# Side-chain substitutions at the interface of a minibinder and a SpoIIAA-like protein

The surface covered by the binder lay on a SpoIIAA-like protein from *Hymenobacter*. It was formed largely by loops, with adjoining helical segments, and presented leucine, valine and phenylalanine side chains among polar groups available for hydrogen bonding. The binder was a helical miniprotein of 94 residues.

Target sequence: MRQQFQNPTGTTFLITEFDQQNNWIYNNWQGLLTMENIQQGSYGILDIIQQSQCPYLLTDNTHLLGSWKHGNDWLEKVWIPQALAAGMTYYAHVKAPGVFGQASVEDMHLRVGSRLPLQLFDEMEDAVAWLREMQALDAKNQGPVSLI

Starting binder sequence: SEETEDERFIVELYQASEELDEMKVEGRPLEEVKKFASKYPKSVADAILQLYFAPSDDMDRVLDEVEEEYDVRMKRIGGESNARERRERRRARR

In silico complex, binder last:
Amino acid sequence: MRQQFQNPTGTTFLITEFDQQNNWIYNNWQGLLTMENIQQGSYGILDIIQQSQCPYLLTDNTHLLGSWKHGNDWLEKVWIPQALAAGMTYYAHVKAPGVFGQASVEDMHLRVGSRLPLQLFDEMEDAVAWLREMQALDAKNQGPVSLI
Amino acid sequence: SEETEDERFIVELYQASEELDEMKVEGRPLEEVKKFASKYPKSVADAILQLYFAPSDDMDRVLDEVEEEYDVRMKRIGGESNARERRERRRARR
Repeated sequence: MRQQFQNPTGTTFLITEFDQQNNWIYNNWQGLLTMENIQQGSYGILDIIQQSQCPYLLTDNTHLLGSWKHGNDWLEKVWIPQALAAGMTYYAHVKAPGVFGQASVEDMHLRVGSRLPLQLFDEMEDAVAWLREMQALDAKNQGPVSLI
Repeated sequence: SEETEDERFIVELYQASEELDEMKVEGRPLEEVKKFASKYPKSVADAILQLYFAPSDDMDRVLDEVEEEYDVRMKRIGGESNARERRERRRARR
């Protein structure tokens, strides 16, 4: 399960894929995003959530340029409720470097607060470690007690 | 570093911004815009082409943010900028 989204010029702005080996959905946003990019890409991610039933998301924004906060109102009001209803439970976000990335995540945090289980990271390795910890906790809760 | 890459994007797009907007308003052929963009690093060139196809509201938002950050960074090093004049000229071309 993999989708690639491209601008009319052929430049990729999102790759979204169920990583079966690691058991998470990997999302790689790239470049400068328009409102249309954000909406199309986010619906693609929702499709992967629904098809895989995977609750673990790893979003890599390290290659984004400029701000994406213009999409945050739509994400808060439209996409996030649908993603949560589809089973999204753990959302690790690796931030874009610099002031634009920081401003975008601050705006999202103000909008959603604690309603989204969003965990922010500067480094991919820390996001991966956090998701592995969450997976280990979930596996422990589903262990030998779940005989039926 | 994250500061260096972000600074490069701001400076390069600031330098391109006025000619890019003029090309968009004039409806220049895509091949001319591609040639213009090719003067810049790959990531900036891709952003230039993205903005060329974007609605004017998206372009204005991005350029306003870049110009504001350019002013902040120039003031920090004691330099000058004309970002305010660029924004005024861009609005006048609308």

In the starting design, helix 1 of the binder lay against target Leu65, Gly66 and the stretch from Pro97 to Phe100. Helix 3 covered target Leu32 and its surroundings, while helix 4 reached target Leu32, His70, Val99 and Phe100. All structures and effects on binding were computed, and none was measured. Each variant added one substitution to the best design so far and was ranked against it.

## Helix 4 and the tip of helix 1

With V62M introduced, the predicted affinity of the binder for the target held steady. Binder Val62, in helix 4, rested against target Leu32, and methionine did the same. The longer, more flexible side chain preserved the hydrophobic contact but found no further partner, and the starting design was retained.

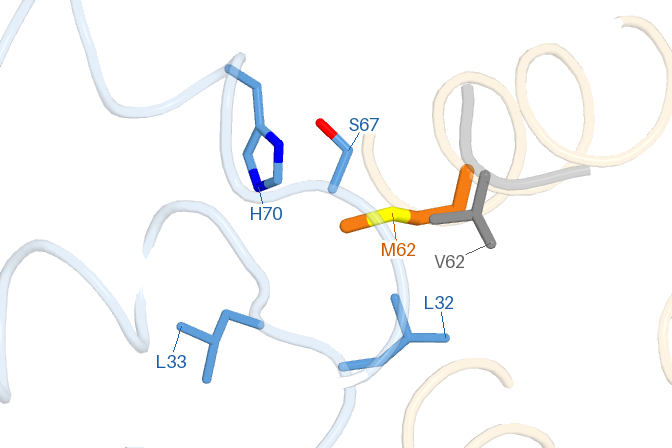
V62M beside target Leu32, Leu33, Ser67 and His70, with the old side chain in gray, the new one in orange and target residues in blue. In every panel, a dashed line is a polar contact in that particular model; the description keeps to bonds found in a majority of the models.

With E2I, the binder was predicted to hold the target just as firmly. Binder Glu2, at the start of helix 1, lay against target Pro97, whereas isoleucine made no persistent contact. The original interaction therefore seemed to contribute little, and the substitution was not kept.

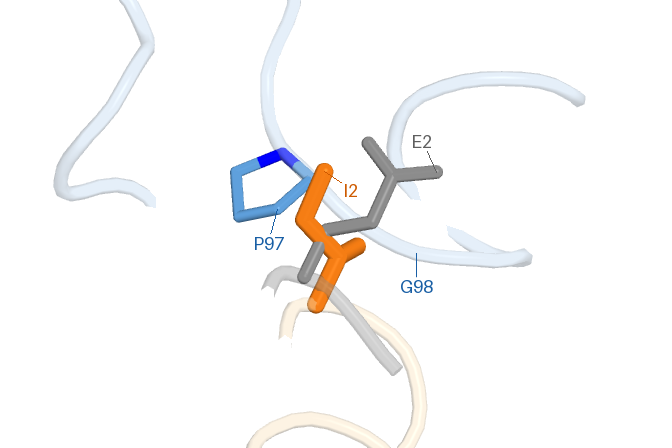
E2I with target Pro97 and Gly98.

The modelled interface after E65Y was plausibly much less stable. Binder Glu65, in helix 4, only grazed target Ser67, Lys69 and Phe100, yet the tyrosine variant could not be placed reliably on the target. The ring may have been too bulky, or the negative charge may have been useful near the lysine. Glutamate stayed.

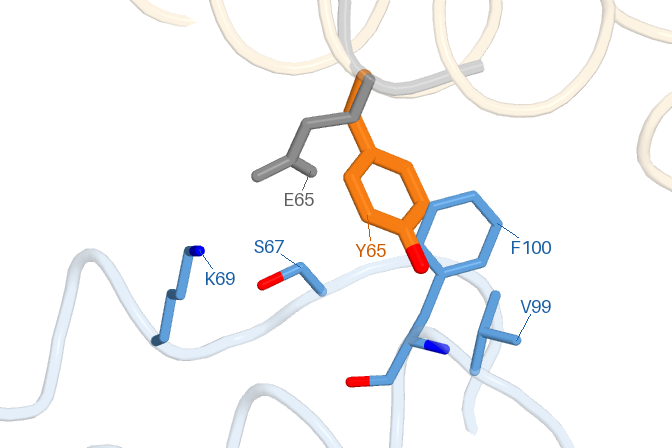
E65Y superimposed on the earlier design's pose, with target Ser67, Lys69, Val99 and Phe100.

## The end of helix 3

F53V was classed as affinity-enhancing in the prediction. Binder Phe53, at the end of helix 3, packed against target Thr9, and valine kept that contact, while binder Gln50 gained packing against target Asn7. A smaller hydrophobic side chain may have let this part of the helix settle more closely. The variant became the best design so far, and F53V was carried forward.

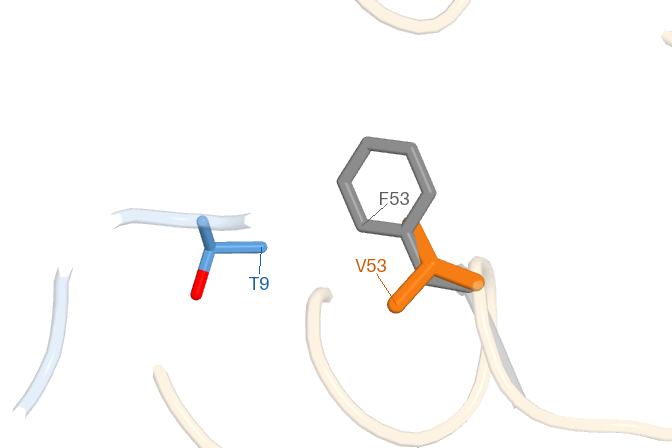
F53V with target Thr9.

## The first turns of helix 1

Taken on its own, E2V appeared binding-neutral in the model. In the design carrying F53V, binder Glu2 had no lasting contact with the target, and valine brought this position against target Pro97. That small nonpolar contact at the rim apparently added little, and it was not adopted.

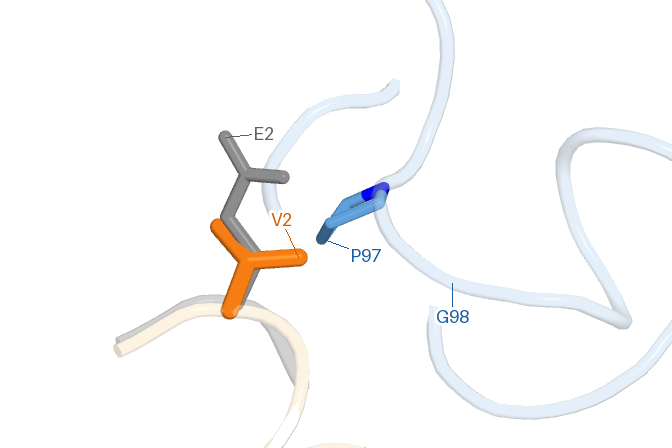
E2V with target Pro97 and Gly98.

With E2I introduced again, now alongside F53V, the computed affinity stayed about level. This time isoleucine reached target Pro97 where glutamate did not. Contact with the proline had thus been both lost and gained without a clear effect, and binder Glu2 remained.

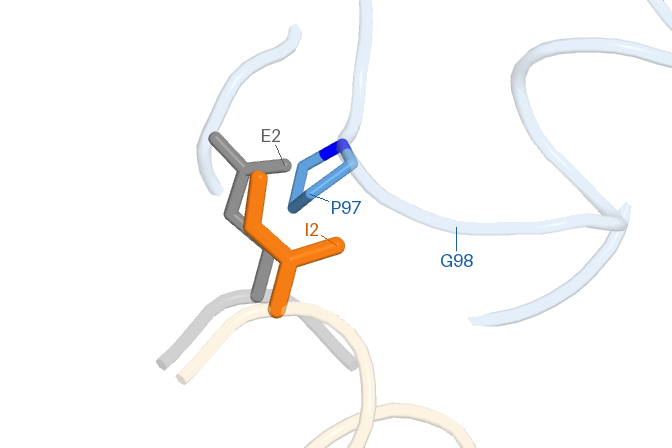
E2I beside target Pro97 and Gly98.

With E5D, the binder was expected to grip the target about as firmly as before. Binder Glu5 brushed target Leu65, and aspartate, with the same charge on a shorter side chain, made no consistent contact. The extra reach seemed dispensable, and the best design so far was unchanged.

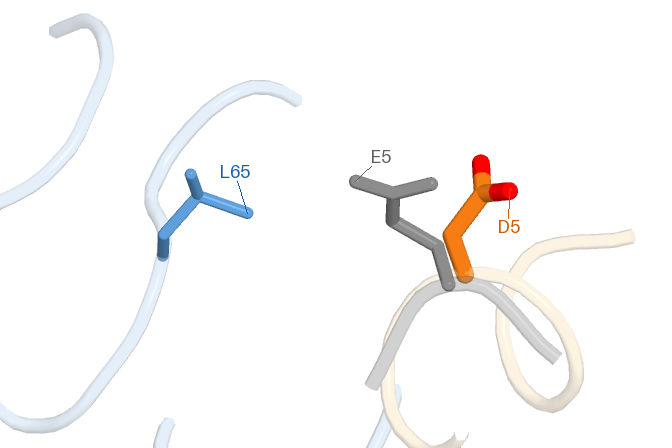
E5D with target Leu65.

## Helix 3 and the adjoining loop

After A54Y, the predicted interface was plausibly less stable. Binder Ala54, in the loop following helix 3, made only glancing contact with target Thr34. Tyrosine packed against that threonine and formed hydrogen bonds to target Asn37 and the backbone of target Leu32. These added contacts did not explain the decline, although accommodating a large ring in the loop may have carried a cost. Alanine was kept.

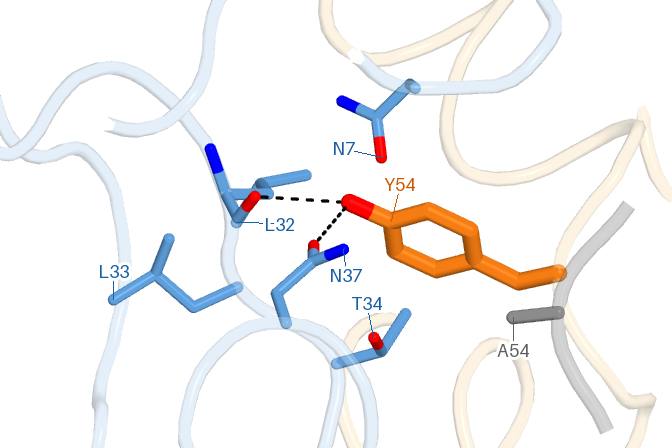
A54Y with target Asn7, Leu32, Leu33, Thr34 and Asn37.

The prediction marked D46G as strongly affinity-reducing. Binder Asp46, in helix 3, had rested against target Thr11, and with glycine no dependable binding arrangement emerged. Glycine removes the side chain and also tends to destabilize helices, so either effect could have been responsible. The substitution was discarded.

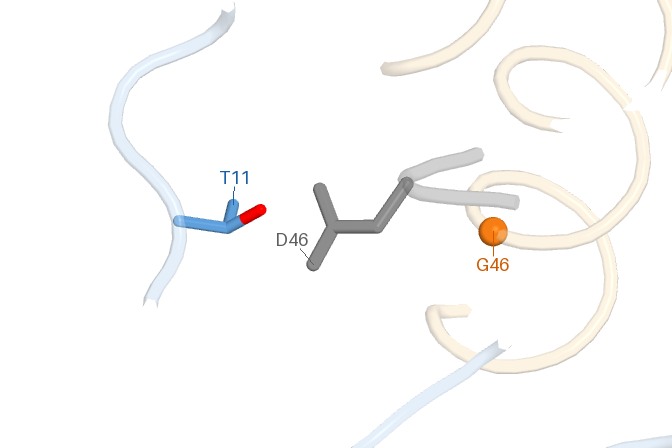
D46G superimposed on the earlier design's pose, with target Thr11.

## Helix 1 against target Pro97 to Phe100

Considered alone, D6M appeared to disfavor predicted binding strongly. Binder Asp6 lay against target Gly98 and formed a hydrogen bond to the backbone of target Val99. Methionine gave up both interactions and met target Leu65 and Phe100 instead. Binder Phe9 also lost its packing against target Phe100, as did binder Glu69 against target Val99. The flexible side chain may have disturbed neighboring contacts without making up for the hydrogen bond, and it was not retained.

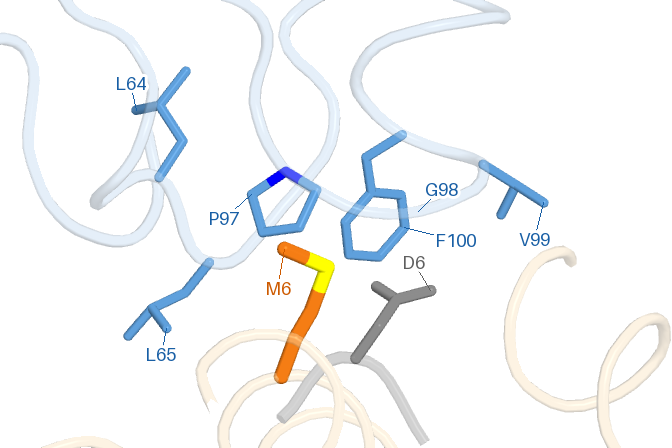
D6M with target Leu64, Leu65, Pro97, Gly98, Val99 and Phe100.

With D6F introduced, the predicted affinity rose. Phenylalanine also gave up the hydrogen bond to target Val99, but it kept contact with target Gly98 and extended over Pro97 and Phe100. Given the result with methionine, hydrophobicity alone seemed insufficient, and a flat, rigid ring probably suited this surface better.

The binder also shifted, bringing its Ala47, Gln50 and Leu51 against target Leu65. Packing was lost between binder Ile10 and target Phe100, binder Ala47 and target Leu32, and binder Gln50 and target Asn7. Part of the gain may have come from this rearrangement. The variant carrying F53V and D6F became the best design so far.

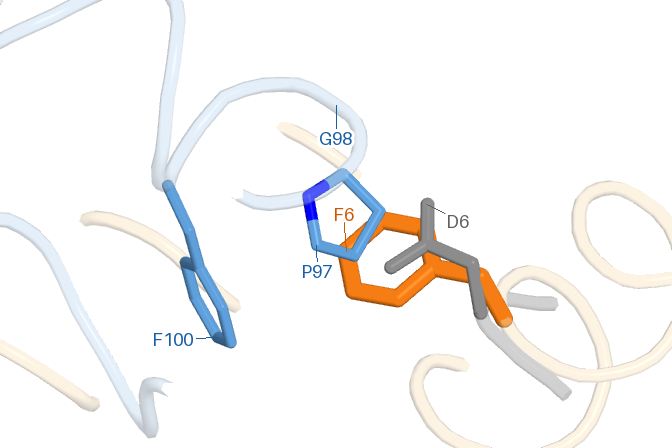
D6F with target Pro97, Gly98 and Phe100, the previous binder superimposed on the new pose.

## Further along helices 1 and 4

With R73V, the modelled binder held the target far less firmly. Binder Arg73, in helix 4, had no regular partner on the target, so the contacts did not explain why the valine variant lacked a well-defined placement. The lost charge or the lower helix propensity of valine may have affected the binder itself. Arginine was retained.

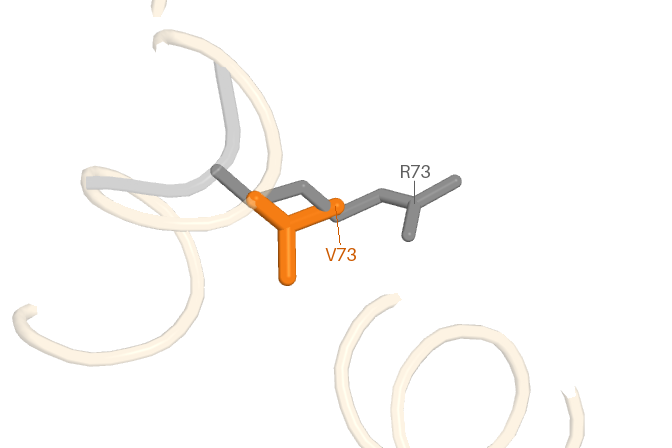
R73V superimposed on the earlier design's pose, with no target residue near enough to be drawn.

The computed interface after I10L was plausibly far less stable. Binder Ile10, in helix 1, by then only skimmed target Phe100, yet its isomer left the position of the binder uncertain. Because size and hydrophobicity were conserved, side-chain branching probably mattered, perhaps for packing within the binder. Isoleucine stayed.

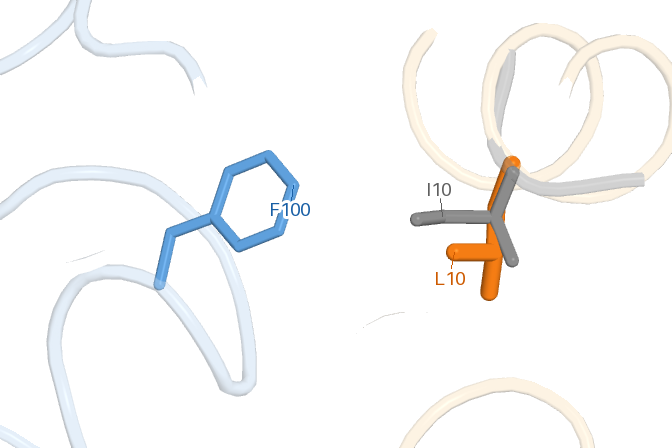
I10L superimposed on the earlier design's pose, with target Phe100.

## Around the target's Leu32 loop

R61Y was rated as strongly affinity-reducing in the model. Binder Arg61, in helix 4, lay against target His70 and formed hydrogen bonds to it and to the backbone of target Leu33. With tyrosine, no reliable complex was obtained. A rigid ring with one hydroxyl presumably could not bridge these sites as the long arginine side chain and its guanidinium group did, and the substitution was dropped.

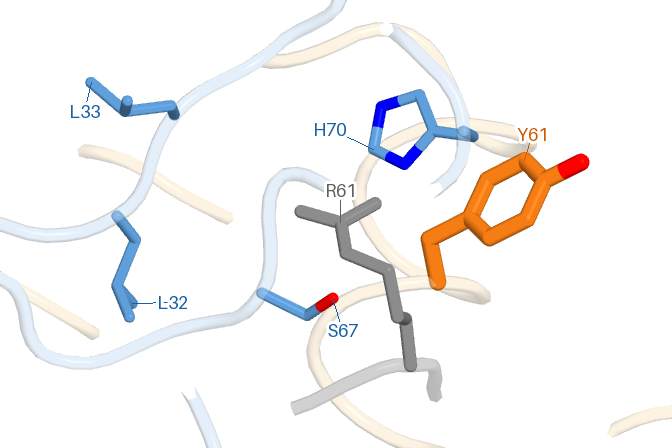
R61Y with target Leu32, Leu33, Ser67 and His70.

By itself, Q50L appeared neutral for predicted binding. Binder Gln50, in helix 3, formed a hydrogen bond to the backbone of target Leu32 and touched target Leu65, whereas leucine packed against target Asn7, Leu32 and Thr34. The pose shifted, so that binder Phe9 and Ala47 met target Leu32 and binder Ile10 regained target Phe100. Binder Ala47 and Leu51 left target Leu65, and binder Glu2 no longer sat near the like charge of target Glu123. These gains and losses may have offset one another, and glutamine was kept.

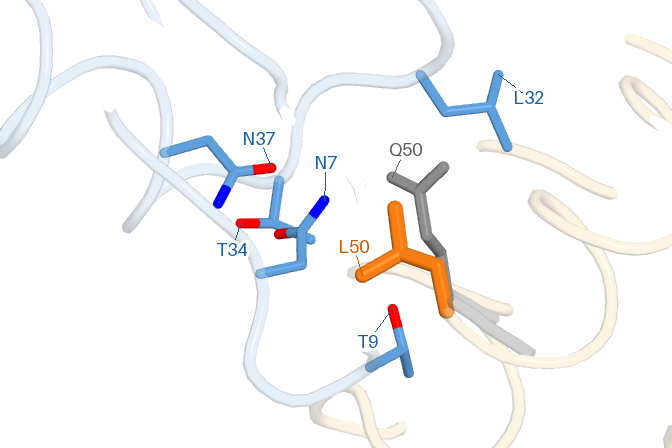
Q50L with target Asn7, Thr9, Leu32, Thr34 and Asn37, the previous binder superimposed on the new pose.

## The interface as a whole

The highest-ranked design carried D6F and F53V. It was predicted to bind far better than the starting design, and its interface was modelled with confidence.

Final binder sequence: SEETEFERFIVELYQASEELDEMKVEGRPLEEVKKFASKYPKSVADAILQLYVAPSDDMDRVLDEVEEEYDVRMKRIGGESNARERRERRRARR

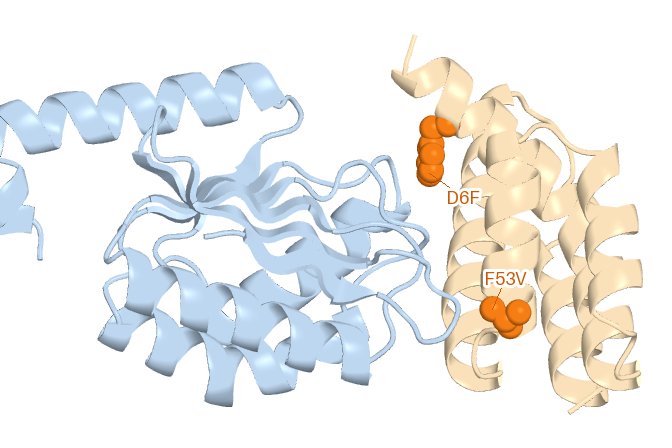
The final complex, with the target in pale blue, the binder in pale orange and the side chains introduced by D6F and F53V as orange spheres.

The predictions favored a binder that covered target Leu32, Leu65 and Phe100 with nonpolar side chains. In the final model, binder Phe6, Phe9 and Val66 met target Phe100, binder Phe9, Ala47, Leu51 and Val62 met target Leu65, and binder Ala54 and Val62 met target Leu32. Polar side chains anchored this patch through hydrogen bonds to the target backbone, with binder Gln50, Arg61, Glu65 and Glu69 engaging target Leu32, Leu33, Ser67 and Val99, respectively.

Among the binder residues compared, the predictions favored an aromatic ring at position 6, a compact hydrophobic side chain at 53, and the retention of arginine at 61 and glutamate at 65. They tolerated the substitutions tried at positions 2, 5, 50 and 62. They argued against tyrosine at 54, 61 or 65, methionine at 6 and glycine at 46, and equally against leucine at 10 and valine at 73, even though those last two positions made little or no contact with the target.